The surface covered by this binder belongs to a bacterial recombinase family protein. It combines an acidic loop, where leucines alternate with aspartates, and a neighboring set of helices carrying both hydrophobic and charged side chains.

The target sequence is: MADTKSSRVIGYACEDEEIALQVDALRNEGVSIIYMEKNDDLDLRPELDRCLASLTDGDTLIVYGIDRIAKSVRDFITVAVMASGLGASIRSLTQPVDTSGPAGALLVKVLKEVVALEERTLNGPLTERAVS

The binder is an antibody Fv with a heavy chain (HC) and a light chain (LC), each numbered sequentially. It starts as: VH: EVQLQQSGPELVQPGASVKISCKTSGYTFTRHRMHWVKQSHGKSLEWIGGIKPKNGKTSYKQSFKDKATLTVDKSSSTAYMELNSLTSEDSAVYYCATSKYEYWGQGTLVTVSA VL: DILLTQSPAILSVSPGERVSFSCRASQSILFNLHWFQQRINGSPRLLIEYVRVSVSGIPSRFSGSGSGTDFTLTINSVESEDIADYYCQQRYDLPLTFGSGTKLEIK

Predicted starting complex, target first:
Amino acid sequence: MADTKSSRVIGYACEDEEIALQVDALRNEGVSIIYMEKNDDLDLRPELDRCLASLTDGDTLIVYGIDRIAKSVRDFITVAVMASGLGASIRSLTQPVDTSGPAGALLVKVLKEVVALEERTLNGPLTERAVS
Amino acid sequence: EVQLQQSGPELVQPGASVKISCKTSGYTFTRHRMHWVKQSHGKSLEWIGGIKPKNGKTSYKQSFKDKATLTVDKSSSTAYMELNSLTSEDSAVYYCATSKYEYWGQGTLVTVSA
Amino acid sequence: DILLTQSPAILSVSPGERVSFSCRASQSILFNLHWFQQRINGSPRLLIEYVRVSVSGIPSRFSGSGSGTDFTLTINSVESEDIADYYCQQRYDLPLTFGSGTKLEIK
């Protein structure tokens, strides 16, 4: 194979009032493809599903902002873990969030621990709360 | 602490209607879609539909489109499901659940007297 | 509609054994497969999202695998508190659907 597949930069965008802004920013990063979600009102994200399934080792998934790929910290962790399990990373263009390398791995690990702590101390397991 | 507190059990006659409430607390109600799920006696879970509290937009499983009506009251952070023209096939436990199904109500038993 | 077929209907195992739950989709749902536990008289509880991502607070003995149409939930060492019904769910396409469930019994 003369043309070996190198690490790709892949875009994911939501079709909202800022779609042109998102697409322009993603194209300026040199993305090879943009997965564009048409409607998130139903909590269905088929283009994100296709995007995540397409990821391979070394790929970088770029979003304009974290809020375009996640609706909560837990949701972001889920997407980041899925990408990491496929050898890929996630980067935001408008926040200092990048899951690549040792710093990115630490970021995800810390987020997991913070969410776990929040669940134990604020929401608690049902068996350990005084009234659960 | 996130809680979804549903209204109590209903014993109703065939042909009647029932309105089940799901009062939420511990999170921002308008940021999360609410789903409703039916579980018939000892059976699997069946999705009825969902509603986005921010704008009231709904989607329904086709078989429930003429059976169920989903609404919300943003001021009380409460979601509602109304079931109409009840038959014995509507006897079940009904759950509300948040958009990622991470939090569920305790369930509301509806019994349609045969 | 996307049909999720769970097998077997009942699993009966001894404490400490490894157990696996099967879920098969009637068409590819990529990774959009989720697992729930429901204890007797309880509400469903989300265990795992997107095949293998554990929800915070779920014991590490629970894990998931699979892709496309064939998915597995595994408990690597069953405990008595795991007695429950287990359901898979897809969120790939409307209507959202659940599997028929597998009941776990402890001998």

All structures and changes in binding here are computed by a model that evaluates predicted interfaces, and none is measured. Each step is made on the best design so far and compared with it.

Step 1, LC Phe31Lys, is predicted to weaken binding. The phenylalanine sits in CDR-L1 and rests against target Ala53 and Met82, a nonpolar patch on the helices. The lysine variant cannot be placed reliably on the target, but a charged group is probably a poor substitute for a ring in these surroundings.

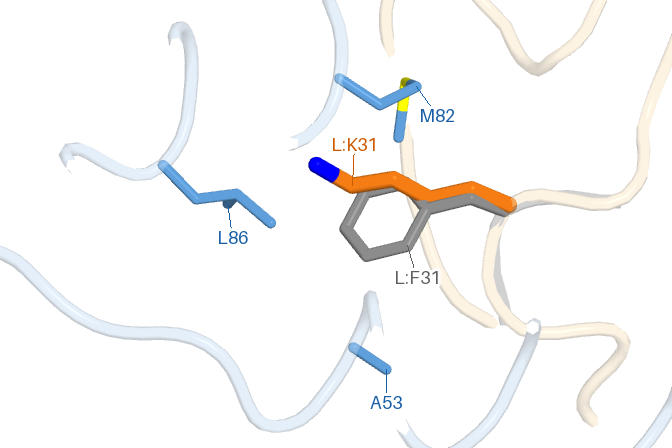
LC Phe31Lys overlaid on the earlier design's pose, with the old side chain in gray, the new one in orange, and target Ala53, Met82 and Leu86 in blue. Only one of the repeated predictions is pictured each time, with dashes for its possible hydrogen bonds; the discussion ignores those that don't recur across predictions.

In step 2, HC Lys57Glu decreases predicted affinity. This CDR-H2 lysine forms a salt bridge with target Asp41 in the acidic loop. The variant's geometry is uncertain, though reversing the charge would be expected to turn that attraction into repulsion.

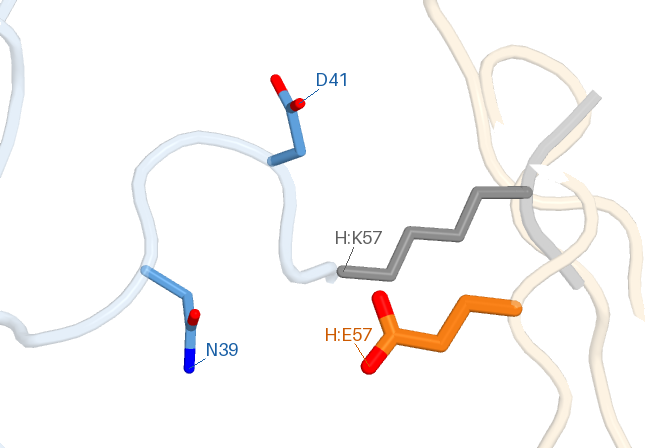
HC Lys57Glu with target Asn39 and Asp41.

Step 3 makes LC Asn32Met, which is predicted to diminish binding. The CDR-L1 asparagine lies against target Asp49 and hydrogen bonds to it. No dependable structure emerges for the variant, but methionine's side chain cannot donate that bond, a plausible source of the loss.

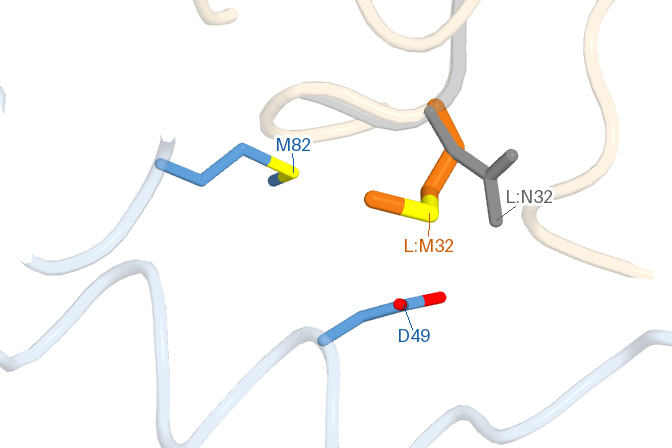
LC Asn32Met with target Asp49 and Met82.

With LC Arg52Asp in step 4, predicted affinity decreases. The arginine, in CDR-L2, leans on target Met82, a reminder that a long charged side chain also offers surface for packing. Aspartate is probably too short and polar to do the same, although its placement is unresolved.

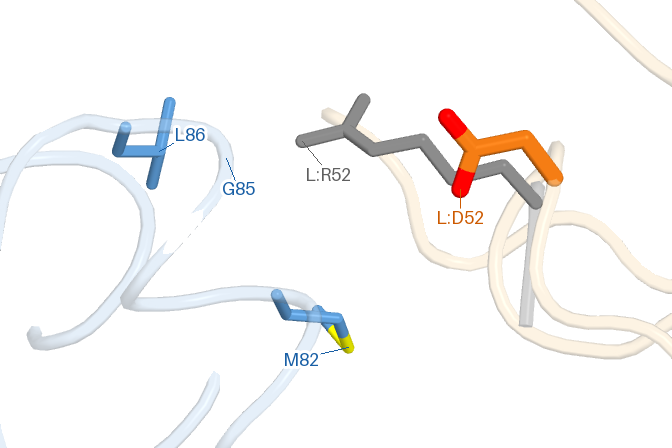
LC Arg52Asp near target Met82, Gly85 and Leu86.

Step 5 changes the next residue, LC Val53Ala, and is predicted to weaken binding. Valine nestles against target Thr78, Val81 and Met82 along one face of a helix. The model does not settle on a pose for the variant, but removing two methyl groups would likely leave that face less well covered.

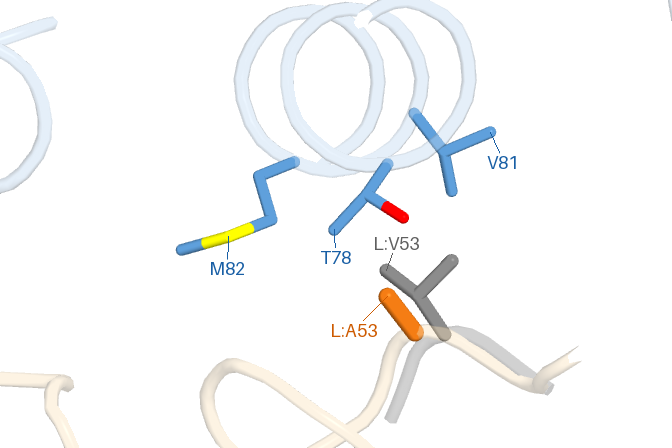
LC Val53Ala beside target Thr78, Val81 and Met82.

LC Tyr92Asn, in step 6, is predicted to diminish binding. This CDR-L3 tyrosine only grazes target Asp49, and the variant has no trustworthy pose, so the contacts do not explain the result.

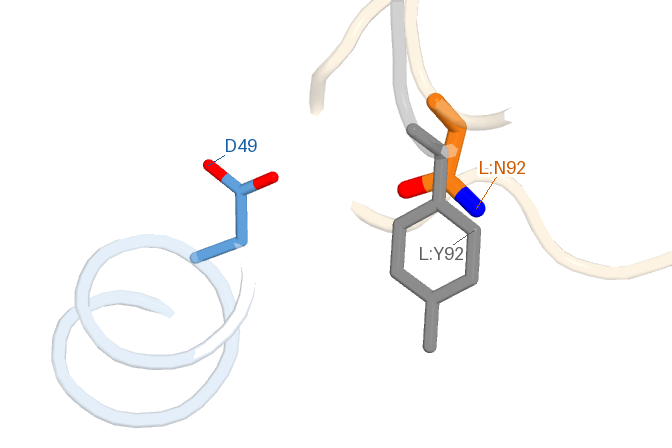
LC Tyr92Asn with target Asp49.

Step 7 tries LC Phe31Arg, and predicted affinity decreases. The ring that covers target Ala53 and Met82 is again replaced by a positive charge, and again the resulting complex is uncertain. Together, lysine and arginine suggest that this patch is unsuited to a flexible, cationic side chain.

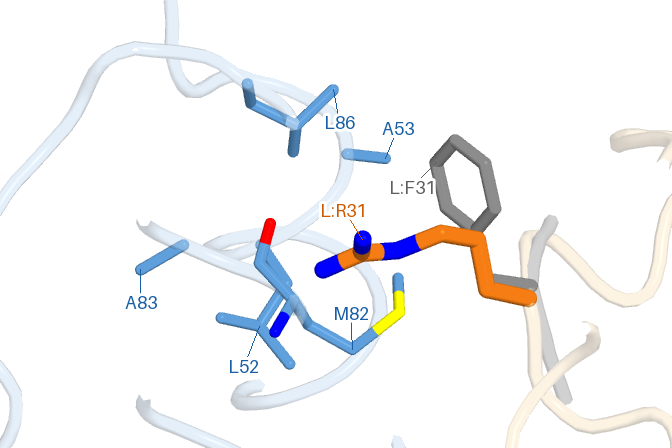
LC Phe31Arg overlaid on the earlier design's pose, with target Leu52, Ala53, Met82, Ala83 and Leu86.

Step 8 pairs HC Tyr103Arg with LC Asn32Asp, and the combination is predicted to weaken binding. The CDR-H3 tyrosine makes only glancing contact with target Glu119. The LC mutation replaces a hydrogen bond donor with a negative charge beside target Asp49, which could be repulsive. Without separate variants or a reliable structure, neither mutation can be assigned the loss. The starting design remains the best so far.

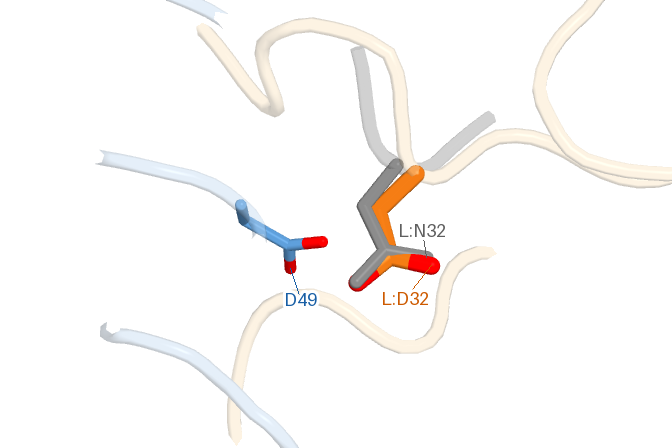
LC Asn32Asp with target Asp49.

In step 9, HC His32Tyr is predicted to boost binding greatly. The CDR-H1 histidine has no consistent contact with the target, while the tyrosine just brushes target Lys71 and Ser72. The binder also shifts its pose, and HC Lys100 stops packing against target Asp75. Such light new contacts hardly explain so large a gain, so the bigger ring may act by changing how the whole Fv sits. The mutation is carried forward.

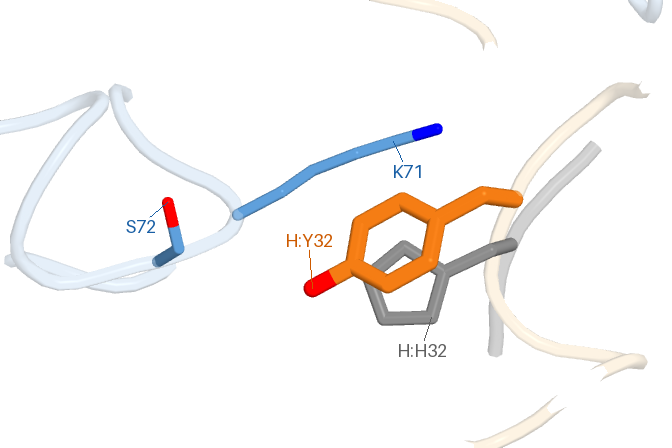
HC His32Tyr with target Lys71 and Ser72.

Step 10, LC Phe31Tyr, decreases predicted affinity. In the shifted pose, the phenylalanine touches target Leu86 as well as Ala53 and Met82, and tyrosine keeps the same partners. The contacts show no cause for the loss, though bringing a hydroxyl to a nonpolar patch may carry a cost.

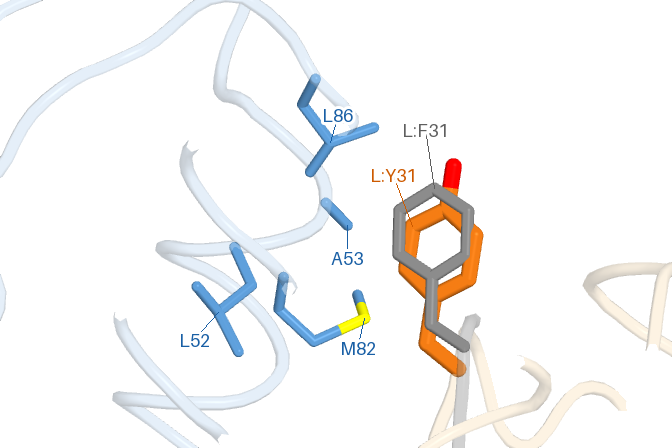
LC Phe31Tyr among target Leu52, Ala53, Met82 and Leu86.

Step 11 introduces HC Glu102Asp, which is predicted to diminish binding. At this CDR-H3 position, either acid lies against target Arg74 and forms a salt bridge with it. Aspartate is one methylene shorter and may make the bridge with poorer geometry, but the contacts alone do not distinguish them. Glutamate stays.

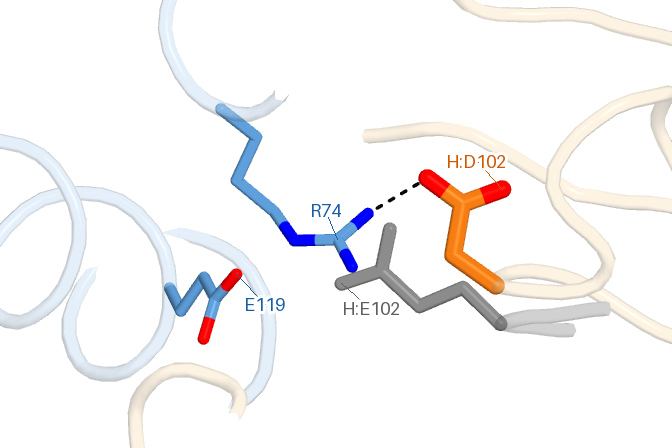
HC Glu102Asp with target Arg74 and Glu119.

Step 12 combines LC Phe31Tyr and LC Arg52Phe, and predicted affinity increases. LC Tyr31 retains the contacts with target Ala53, Met82 and Leu86. At LC position 52, phenylalanine gives up arginine's hydrogen bond to the backbone of target Met82, keeps the packing against Met82 and Gly85, and extends it to Leu86.

Because LC Phe31Tyr alone is unfavorable on the same background, the gain points to LC Arg52Phe, at least alongside that tyrosine. An aromatic ring plausibly suits this hydrophobic stretch of helix better than a charged group does. Both mutations are kept.

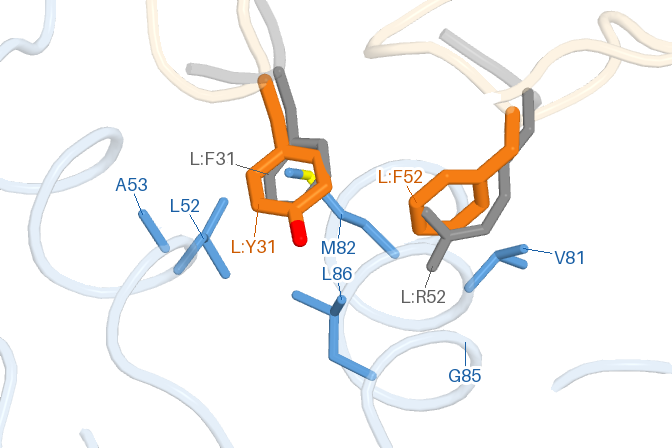
LC Phe31Tyr and LC Arg52Phe with target Ala53, Met82, Gly85, Leu86 and their neighbors.

With HC Arg33Tyr and LC Tyr50Trp in step 13, predicted affinity is essentially unchanged. In CDR-H1, the new tyrosine packs against target Leu42 and Asp43 as arginine does, but its hydrogen bond goes to the backbone of Leu42 instead of Asp41. In CDR-L2, tryptophan keeps target Met82 and trades Thr78 for Asp49 and Leu52.

Elsewhere, HC Tyr32 gains packing with target Lys71, HC Trp47 meets target Leu42, and HC Ser99 hydrogen bonds to target Asp43. These additions bring no net benefit, whether because both mutations are neutral or because they cancel. Neither is kept.

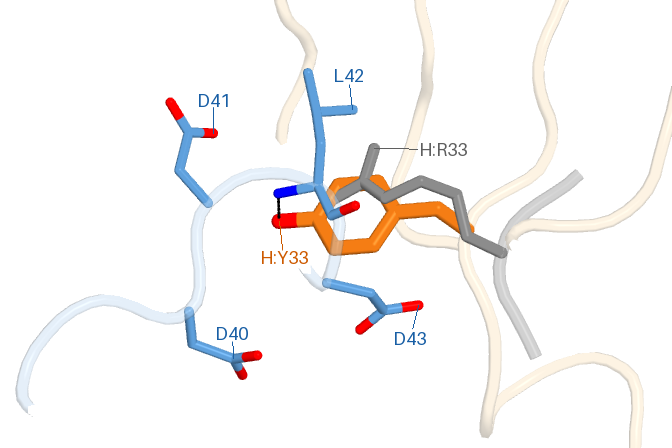
HC Arg33Tyr beside target Asp40, Asp41, Leu42 and Asp43.

Step 14 brings together HC Ser59Phe and LC Val53Asp, and is predicted to weaken binding sharply. The CDR-H2 serine is at the edge of contact with target Leu42, where a bulky ring might not fit. The valine covers target Thr78, Val81 and Met82, where burying a carboxylate would probably be costly. The variant cannot be positioned with confidence, and either mutation or both could be responsible.

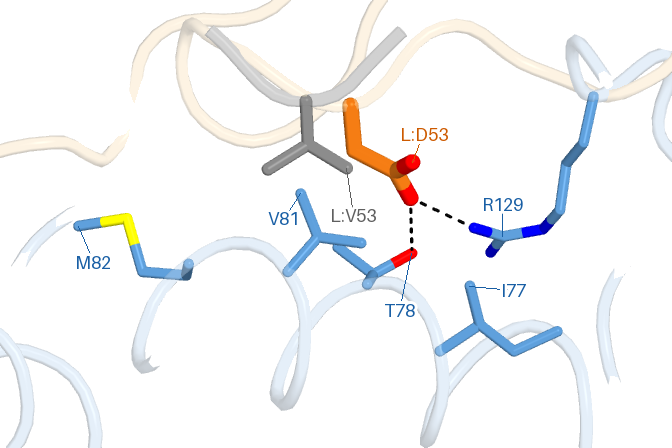
LC Val53Asp with target Ile77, Thr78, Val81, Met82 and Arg129.

In step 15, HC Arg33Trp is predicted to strengthen binding. Arginine hydrogen bonds to the backbone of target Asp41 and lies against Leu42 and Asp43. Tryptophan packs along all of these, donates a hydrogen bond to the backbone of target Asp40, and uses its own backbone to bond with Asp43. The indole seems to suit the loop by combining a broad, flat surface with a donor.

Nearby, HC Arg31 and HC Tyr32 gain packing against target Lys71, and the backbone of HC Arg31 hydrogen bonds to it. In exchange, LC Phe52, Tyr92 and Leu94 lose their packing with target Leu86, Asp49 and Leu44, respectively. This becomes the best design so far.

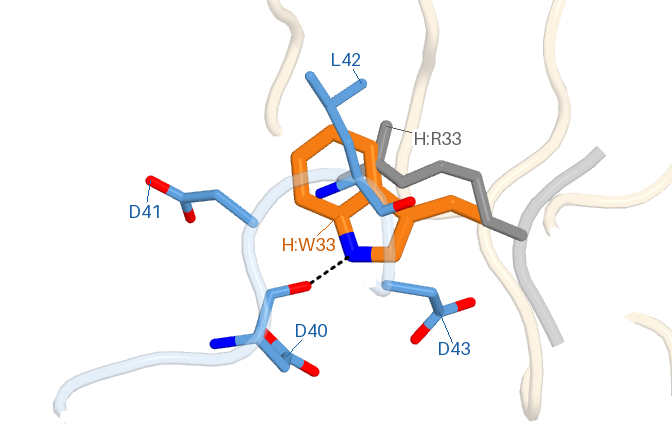
HC Arg33Trp beside target Asp40, Asp41, Leu42 and Asp43.

Step 16 makes HC Tyr32Gly and LC Leu30Met, and predicted affinity decreases. In CDR-L1, methionine keeps leucine's contacts with target Asp49, Arg50 and Ala53. Glycine loses the tyrosine's packing against target Lys71 and its hydrogen bond to that residue's backbone. The hydrogen bonds gained in step 15 also disappear, while the LC contacts lost there return. A loosened CDR-H1 is a reasonable explanation, but the two mutations are not tested separately.

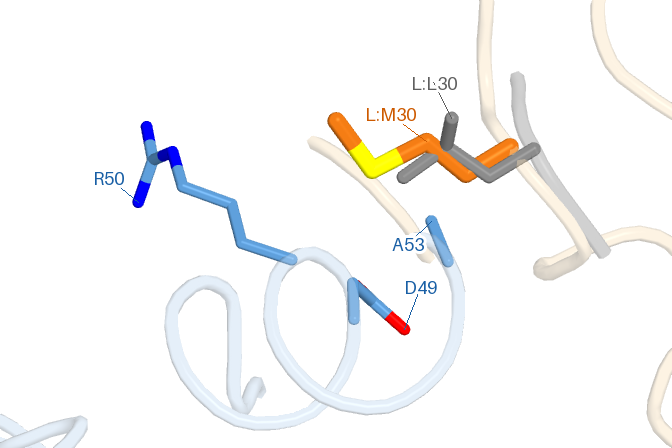
LC Leu30Met with target Asp49, Arg50 and Ala53.

Step 17, HC Lys52Asn, leaves predicted binding about the same. The CDR-H2 lysine forms a salt bridge with target Asp40, whereas asparagine finds no stable partner. HC Arg31 also loses its packing with target Lys71, and HC Trp33 its bond to the Asp40 backbone. The contacts do not explain why these losses cost so little, although salt bridges exposed to water often contribute modestly. The lysine stays.

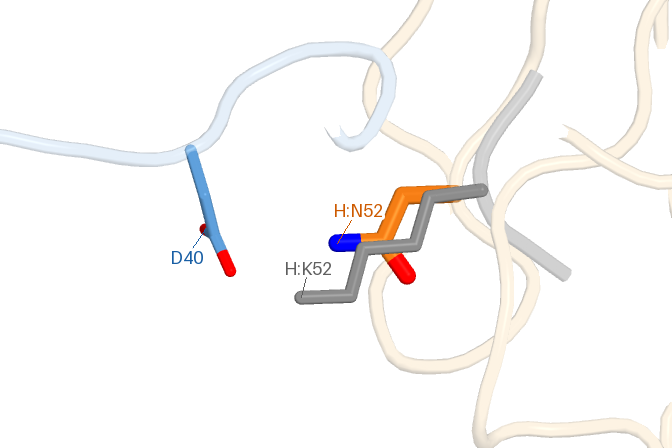
HC Lys52Asn with target Asp40.

The best design overall comes from step 15 and carries HC His32Tyr, HC Arg33Trp, LC Phe31Tyr and LC Arg52Phe. Its predicted affinity is far higher than that of the start, and its interface is modelled with confidence.

Its sequence is: VH: EVQLQQSGPELVQPGASVKISCKTSGYTFTRYWMHWVKQSHGKSLEWIGGIKPKNGKTSYKQSFKDKATLTVDKSSSTAYMELNSLTSEDSAVYYCATSKYEYWGQGTLVTVSA VL: DILLTQSPAILSVSPGERVSFSCRASQSILYNLHWFQQRINGSPRLLIEYVFVSVSGIPSRFSGSGSGTDFTLTINSVESEDIADYYCQQRYDLPLTFGSGTKLEIK

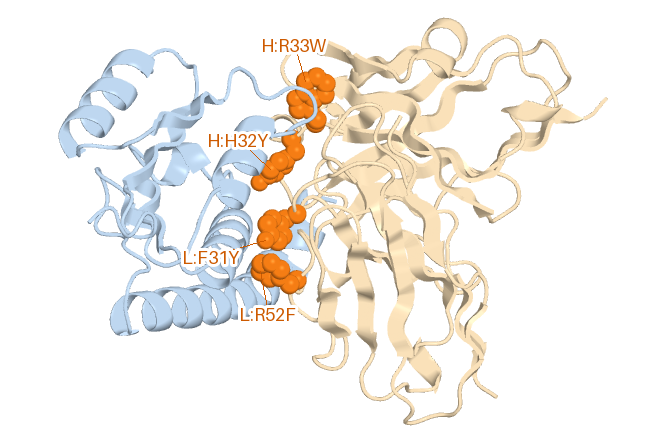
The whole final complex, with the target in pale blue, the binder in pale orange, and side chains that differ from the start as orange spheres.

Against this target, the predictions favor aromatic residues that can also hydrogen bond in CDR-H1: tyrosine at HC 32 by target Lys71, and tryptophan at HC 33 along the target loop from Asp40 to Asp43. On the helical patch around target Met82, they favor hydrophobic cover, with phenylalanine at LC 52, valine at LC 53 and a ring at LC 31, where tyrosine comes out ahead only when paired with LC Phe52.

Among polar positions, the predictions prefer lysine at HC 57 opposite target Asp41 and asparagine at LC 32 opposite target Asp49, while the salt bridge from HC Lys52 appears dispensable. They also support keeping HC Glu102 and LC Tyr92, though neither is a steady contact in the final complex. The changes they discourage are adding charge against the hydrophobic patch, setting an acid opposite the target's aspartates, and shortening side chains that already reach their partners.